Step by step through an antibody interface on ribosomal protein bS6

The target is bS6, a protein of the small ribosomal subunit, here from a Chloroflexota bacterium. The binder is an antibody Fv, a heavy-chain and a light-chain variable domain, and each chain is numbered sequentially from its first residue. Everything below, structures and binding outcomes alike, was computed, not measured in a laboratory.

Target sequence: MSKNRIYELTVLIHPQLEEDARKQLVEQITKMVSVGEGADEQIAVTHWGSRSMAYEIKNSREAYYVYFEGPMDGSKIREVERQFTYNDDILRYLFVRKED

The site lies across strands and a neighboring helix of bS6. The strands offer charged residues such as Arg5, Glu8 and Arg92 among aromatic and greasy ones such as Tyr7, Trp48 and Leu94. The helix adds Gly74, Ile77, Arg78 and Glu81. A binder here has to deal with both charge and hydrophobic surface. The starting antibody had no reliably modeled position on the target, so its own contacts can't be described.

Starting binder, heavy chain then light chain: VH: QVQLVQSGAEVKKPGASVKVSCKASGYTDDLVVINWVRQAPGQGLEWMGWIIPLIGRTNYAQKVQGRVTMTADTSTSTAYMDLRSLRSDDTAVYYCARPSGEGHYLKLYRMGVWGQGTTVTVSS VL: DIVMTQTPLSLSVTPGQPASISCKSSQSLVASAGETLLYWYLQKPGQPPQLLIYEASNRFSGVPDRFSGSGSGTDFTLKISRVEAEDVGIYYCMQGVQSPATFGQGTKVEIK

The first step made one mutation, S32D, in light-chain CDR-L1. Modeling suggested that, upon S32D, the binder gained affinity for the target, and the mutant became the new parent. Light-chain Asp32 formed a salt bridge with target Arg5, hydrogen-bonded to target Tyr7 and lay against Arg5 and Gly74. Serine is small and uncharged, so the likely benefit was a negative charge facing a positive one.

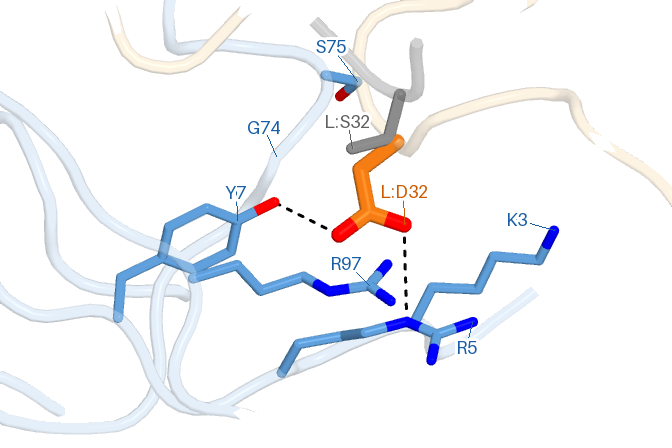
Light-chain S32D, with the old side chain in gray, the new one in orange and target residues Lys3, Arg5, Tyr7, Gly74, Ser75 and Arg97 in blue. Only one of the repeated predictions is pictured each time, with dashes for its possible hydrogen bonds; a bond that most other predictions lack is treated as absent in the text.

The second step combined heavy-chain Y105R, in CDR-H3, with light-chain D32S and E35D, both in CDR-L1. Edited this way, the binder was predicted to bind the target far less strongly, so the parent stayed. In the parent, heavy-chain Tyr105 lay against target Ile77, Glu81 and Phe95, light-chain Asp32 held Arg5 and Tyr7, and light-chain Glu35 formed a salt bridge with Arg78. The mutant had no dependable pose. Losing the Asp32 charge may have contributed, but three changes came together and can't be separated.

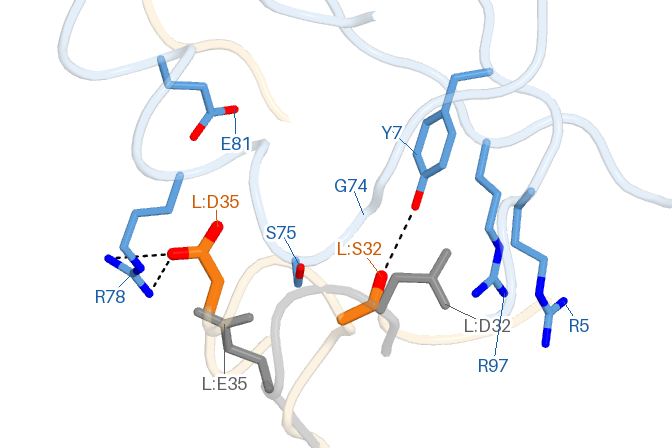
Light-chain D32S and E35D, with target residues Arg5, Tyr7, Gly74, Ser75, Arg78, Glu81 and Arg97.

The third step was heavy-chain Y105N alone, in CDR-H3. In terms of predicted binding, Y105N was neither a gain nor a loss relative to the parent, which was kept. Tyrosine's contacts with target Ile77, Glu81 and Phe95 gave way to a hydrogen bond and packing between Asn105 and target Tyr93. The whole pose shifted too. Heavy-chain His104 lost its hydrogen bond to Glu81 but gained a backbone pairing with Tyr93, while heavy-chain Leu31 and Leu106 picked up contacts with Leu12 and Arg92. Light-chain Val97 lost a backbone hydrogen bond to Arg97. The gains and losses may roughly have canceled.

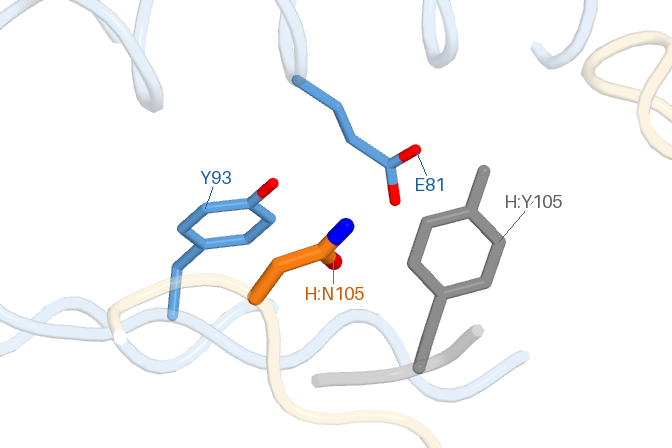
Heavy-chain Y105N, with the old binder laid onto the new pose, beside target residues Glu81 and Tyr93.

The fourth step was light-chain A33D, in CDR-L1, next door to Asp32. With A33D engineered in, the target was expected to find the binder an unchanged partner, and the parent stayed. Ala33 had only light contact with target Gly74, Ser75 and Arg78. Asp33 reached Ile77 and Arg78, but it also put a negative charge near target Glu81, and heavy-chain Tyr105 lost its contact with Ile77. Any help from sitting by Arg78 was probably offset by the like charge.

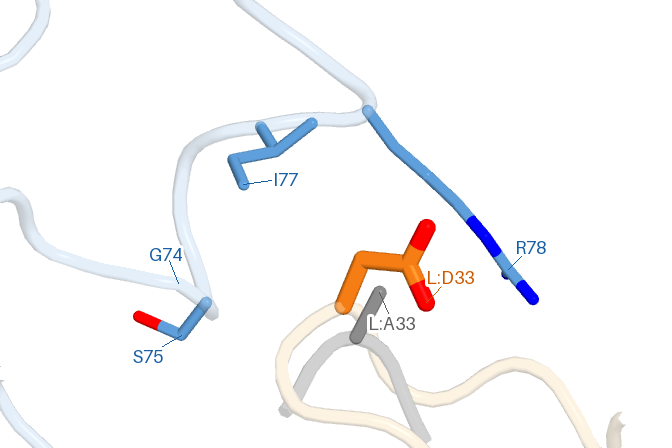
Light-chain A33D, with target residues Gly74, Ser75, Ile77 and Arg78.

The fifth step paired heavy-chain I55Y, in CDR-H2, with light-chain Q98H, in CDR-L3. Modeling suggested that, upon these two mutations, the binder gained affinity for the target, and the pair was carried forward as the new parent. Heavy-chain Ile55 had rested on target Trp48. Tyr55 kept that contact, added Tyr67 and hydrogen-bonded to Glu8. Light-chain Gln98 had only grazed Arg97 and Glu99, whereas His98 hydrogen-bonded to Arg97. Elsewhere, heavy-chain Lys107 gained a salt bridge with Glu81, while His104 and Tyr105 lost contacts with the helix. A tyrosine can offer both an aromatic face and a polar group, which plausibly suits this patch, though the step doesn't separate the two mutations.

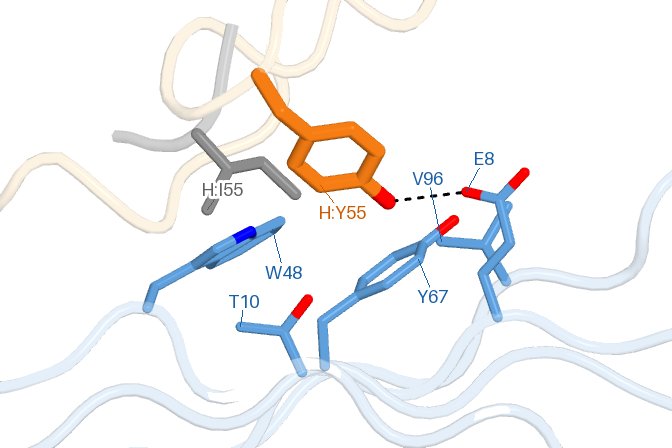
Heavy-chain I55Y, with target residues Glu8, Thr10, Trp48, Tyr67 and Val96.

The sixth step joined heavy-chain R57Q, in CDR-H2, and G101S, in CDR-H3, with light-chain D32S, in CDR-L1. Edited by all three, the binder was predicted to bind the target far less strongly, and the parent was retained. Heavy-chain Arg57 had formed a salt bridge with target Glu8, and light-chain Asp32 had one with Arg5. Gly101 had no lasting contact. The mutant's pose could not be trusted. Two charge pairings were removed at once, a likely problem, but their shares are unknown.

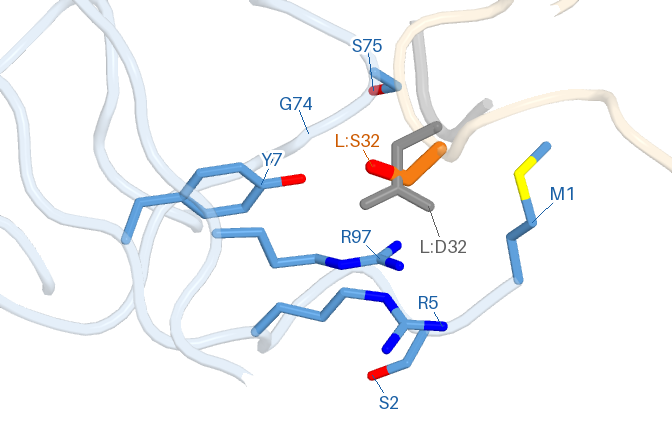
Light-chain D32S, with the variant laid onto the earlier design's pose, beside target residues Met1, Ser2, Arg5, Tyr7, Gly74, Ser75 and Arg97.

The seventh step combined light-chain D32S, in CDR-L1, with H98Q, in CDR-L3. In terms of predicted binding, the pair was a large step backward from the parent, which stayed in place. Asp32 had its salt bridge with target Arg5 and hydrogen bond to Tyr7, and His98 had its hydrogen bond to Arg97. No reliable pose remained to show what replaced them. Loss of the aspartate's charge fits the result, without ruling out a part for residue 98.

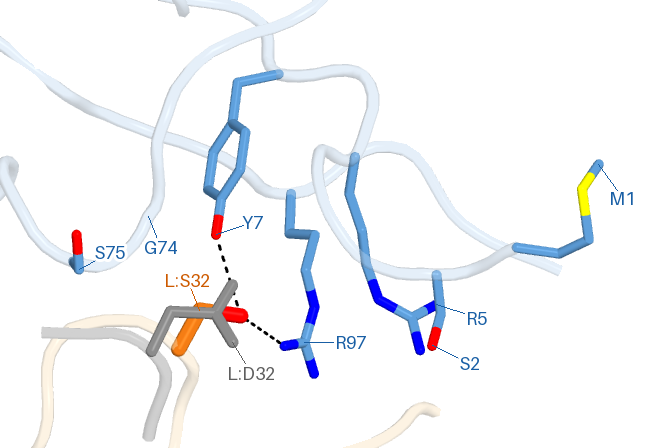
Light-chain D32S, with target residues Met1, Ser2, Arg5, Tyr7, Gly74, Ser75 and Arg97.

The eighth step made two light-chain mutations, D32R in CDR-L1 and E55R in CDR-L2. With both engineered in, the target was expected to find the binder a far looser partner, and the parent was kept. Glu55 had no steady contact with the target, while Asp32 had been paired with Arg5. Arginine at 32 would bring positive charge toward positive charge, a probable source of trouble, although the mutant gave no settled pose and E55R was not tested apart.

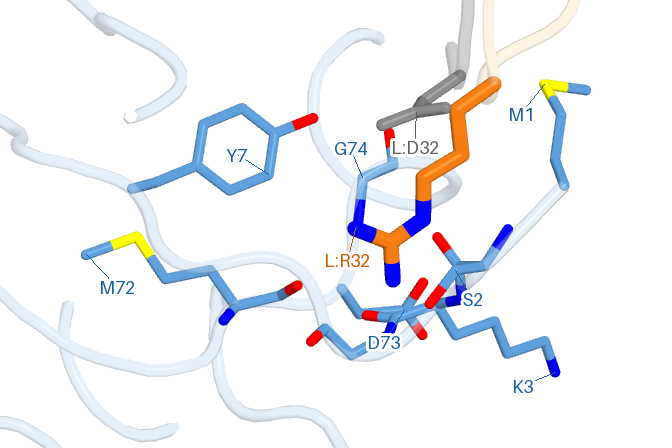
Light-chain D32R, with the variant laid onto the earlier design's pose, beside target residues Met1, Ser2, Lys3, Asn4, Tyr7, Met72, Asp73 and Gly74.

The ninth step was heavy-chain L31F, in CDR-H1. Modeling suggested that, upon L31F, the binder lost affinity for the target, so the parent stayed. Leu31 had touched target Thr10, Arg92, Tyr93 and Leu94. Phe31 kept all four and added Leu12, but heavy-chain Asp29 lost its contact with Arg92. The bulkier ring may have disturbed its surroundings, though the contacts alone don't settle the matter.

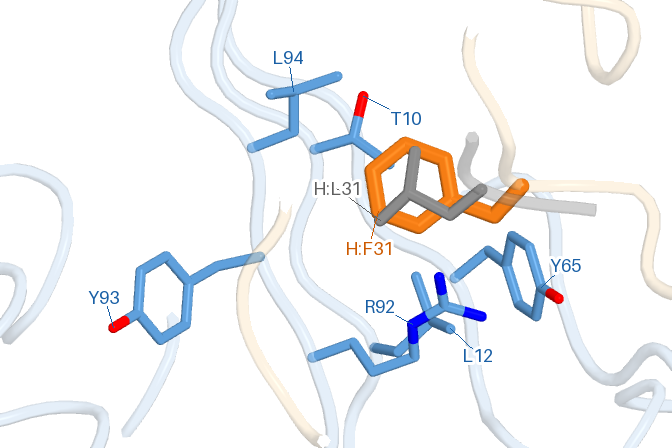
Heavy-chain L31F, with target residues Thr10, Leu12, Tyr65, Arg92, Tyr93 and Leu94.

The tenth step was light-chain D32N alone, in CDR-L1. Edited by D32N, the binder was predicted to bind the target far less strongly, and the parent was kept. Asparagine is close to aspartate in size but carries no charge, so it cannot make the salt bridge with target Arg5. The model found no dependable pose. Since nothing else changed, this step points to the negative charge itself as what mattered.

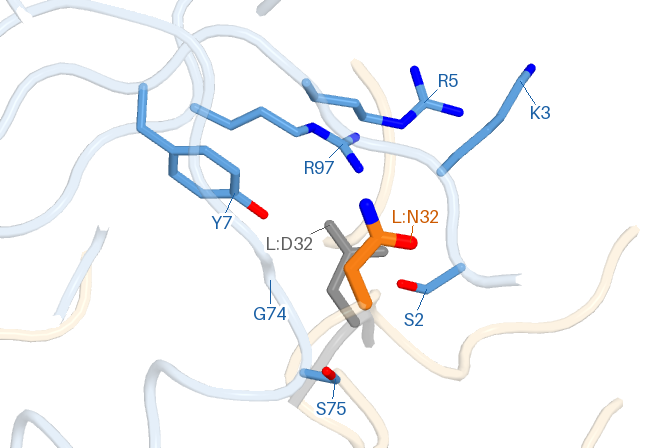
Light-chain D32N, with target residues Ser2, Lys3, Arg5, Tyr7, Gly74, Ser75 and Arg97.

The eleventh step paired two heavy-chain mutations, R57Y in CDR-H2 and G101Y in CDR-H3. In terms of predicted binding, they were together a large step backward from the parent, which remained. Arg57 had been bridged to target Glu8, and Gly101 had no steady contact. Tyrosine cannot supply the positive charge that Glu8 had been paired with, a possible cause. A bulky residue at 101 could also have contributed, and the lack of a reliable pose leaves this open.

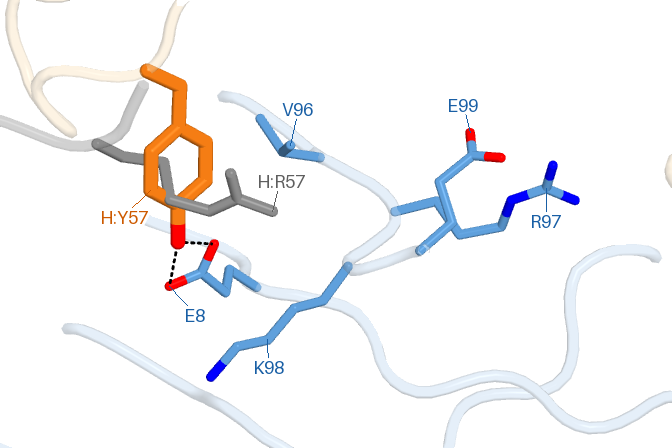
Heavy-chain R57Y, with target residues Glu8, Val96, Arg97, Lys98 and Glu99.

The twelfth step joined heavy-chain L31V, in CDR-H1, with E102R, in CDR-H3. With both engineered in, the target was expected to find the binder a looser partner, and the parent stayed. Val31 touched target Leu12 and Arg92 but no longer Thr10, Tyr93 or Leu94. Arg102, where a glutamate had made slight contact, now sat against target Arg92 with like charge. The salt bridge from heavy-chain Lys107 to Glu81 also disappeared, while Asp30 gained a hydrogen bond to the backbone of Ala54. A smaller side chain and a charge clash are both plausible causes, not separable here.

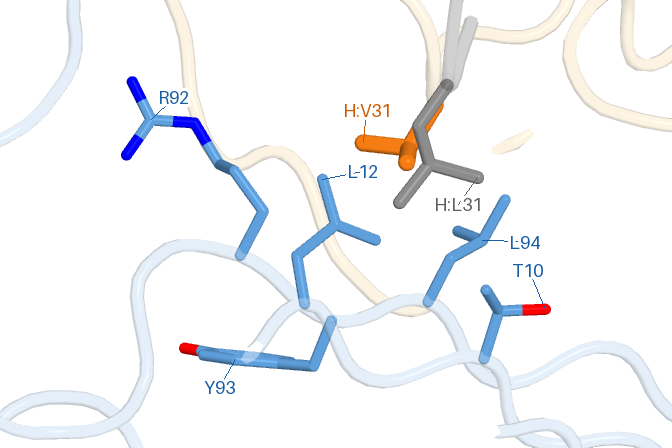
Heavy-chain L31V, with target residues Thr10, Leu12, Arg92, Tyr93 and Leu94.

The thirteenth step combined heavy-chain D30Y, in CDR-H1, with light-chain D32N, in CDR-L1. Modeling suggested that, upon this pair, the binder lost much of its affinity for the target, and the parent was kept. Heavy-chain Asp30 had only brushed target Ser52, Ala54 and Tyr65. Light-chain Asp32 again lost its charge, which by itself had already given a similarly large predicted loss, so D30Y can't be judged from this result.

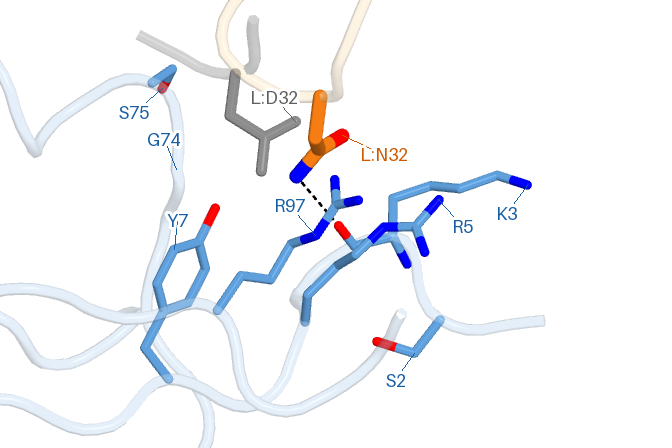
Light-chain D32N, with target residues Ser2, Lys3, Arg5, Tyr7, Gly74, Ser75 and Arg97.

The fourteenth step changed three heavy-chain CDR-H3 residues, G103E, Y105K and K107Y. Edited by all three, the binder was predicted to bind the target more strongly, and it became the new parent. Lys105 formed a salt bridge with target Glu81 and lay against Tyr93, taking over the pairing that Lys107 had made. Tyr107 made only minor contact with Leu94, and residue 103 kept its backbone hydrogen bond to Arg92. Heavy-chain Leu106 gained contacts with Arg92 and Tyr93, while Leu31 lost some. Lysine opposite glutamate is a sensible match, but the credit belongs to the trio.

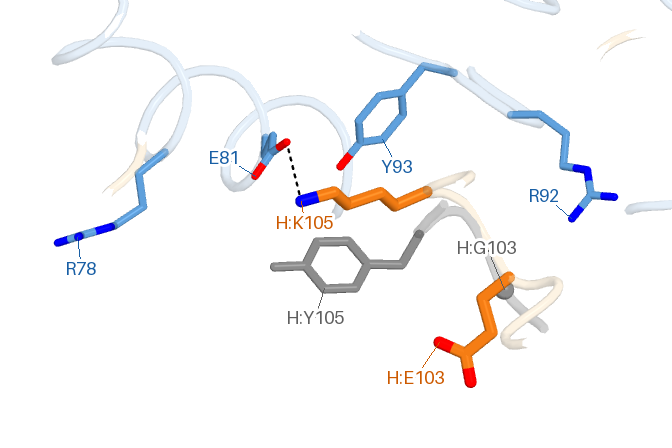
Heavy-chain Y105K and G103E, with target residues Arg78, Glu81, Arg92 and Tyr93.

The fifteenth step paired heavy-chain V33A, in CDR-H1, with H104K, in CDR-H3. In terms of predicted binding, the pair was an improvement over the parent, and it was carried forward. Val33 had barely met target Leu94, and Ala33 had no steady contact. Lys104 kept the backbone pairing with Tyr93, while its side chain hydrogen-bonded to the backbone of Phe84, Asn87 and Ile90. A long, polar side chain probably suits that stretch, though V33A may also have played a part.

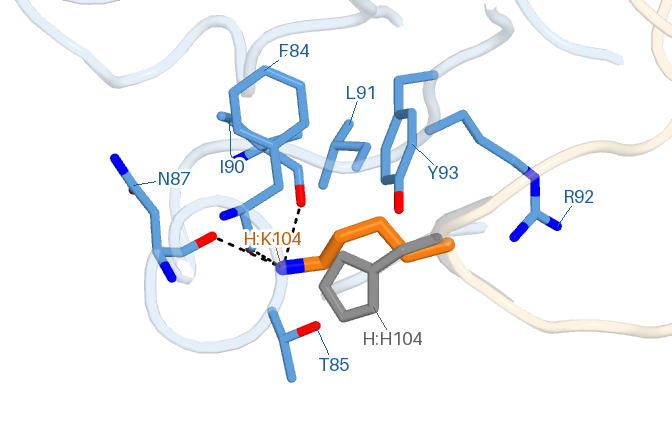
Heavy-chain H104K, with target residues Phe84, Thr85, Asn87, Ile90, Leu91, Arg92 and Tyr93.

This last design was the best of the run, predicted to be far better than the starting antibody, and its modeled interface is a confident one.

Final binder, heavy chain then light chain: VH: QVQLVQSGAEVKKPGASVKVSCKASGYTDDLVAINWVRQAPGQGLEWMGWIIPLYGRTNYAQKVQGRVTMTADTSTSTAYMDLRSLRSDDTAVYYCARPSGEEKKLYLYRMGVWGQGTTVTVSS VL: DIVMTQTPLSLSVTPGQPASISCKSSQSLVADAGETLLYWYLQKPGQPPQLLIYEASNRFSGVPDRFSGSGSGTDFTLKISRVEAEDVGIYYCMQGVHSPATFGQGTKVEIK

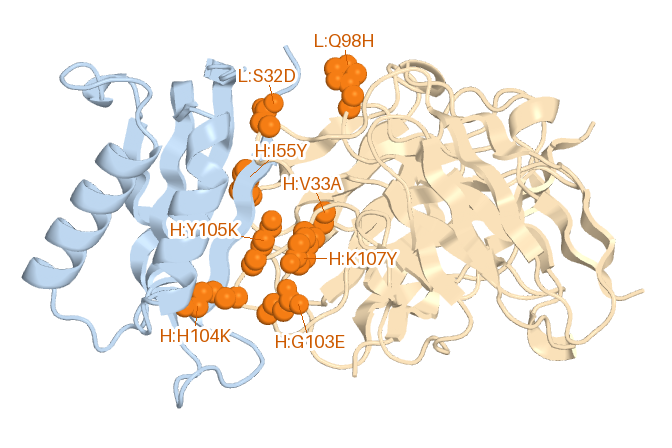
The whole final complex, with the target in pale blue, the binder in pale orange and the side chains that differ from the start as orange spheres.

What does this target want from a binder? Above all, the predictions favor a negative charge at light-chain 32, where Asp32 pairs with target Arg5 and, in the final model, Arg97. Asparagine alone was much worse, and every combination that put serine, asparagine or arginine there fared badly too. At heavy-chain 57, a positive charge facing Glu8 looks valuable, though both replacements came with other mutations.

In CDR-H3, the predictions favor lysines at heavy-chain 104 and 105, the first reaching backbone on the target and the second pairing with Glu81. Each arrived with companions, so that advice is tentative. Tyrosine and asparagine at 105 were predicted to be about equal. Heavy-chain Tyr55 suits the patch of Glu8, Trp48 and Tyr67, again with shared credit. At heavy-chain 31, leucine is the favored size: phenylalanine alone was worse, as was valine alongside E102R. Heavy-chain Leu54, Leu106 and Leu108 supply further greasy contact, but were never varied.

The things to avoid are mostly mismatched charges. The predictions advise against removing the charge at light-chain 32, and suggest caution about placing positive charge near Arg5 or Arg92, or negative charge near Glu81.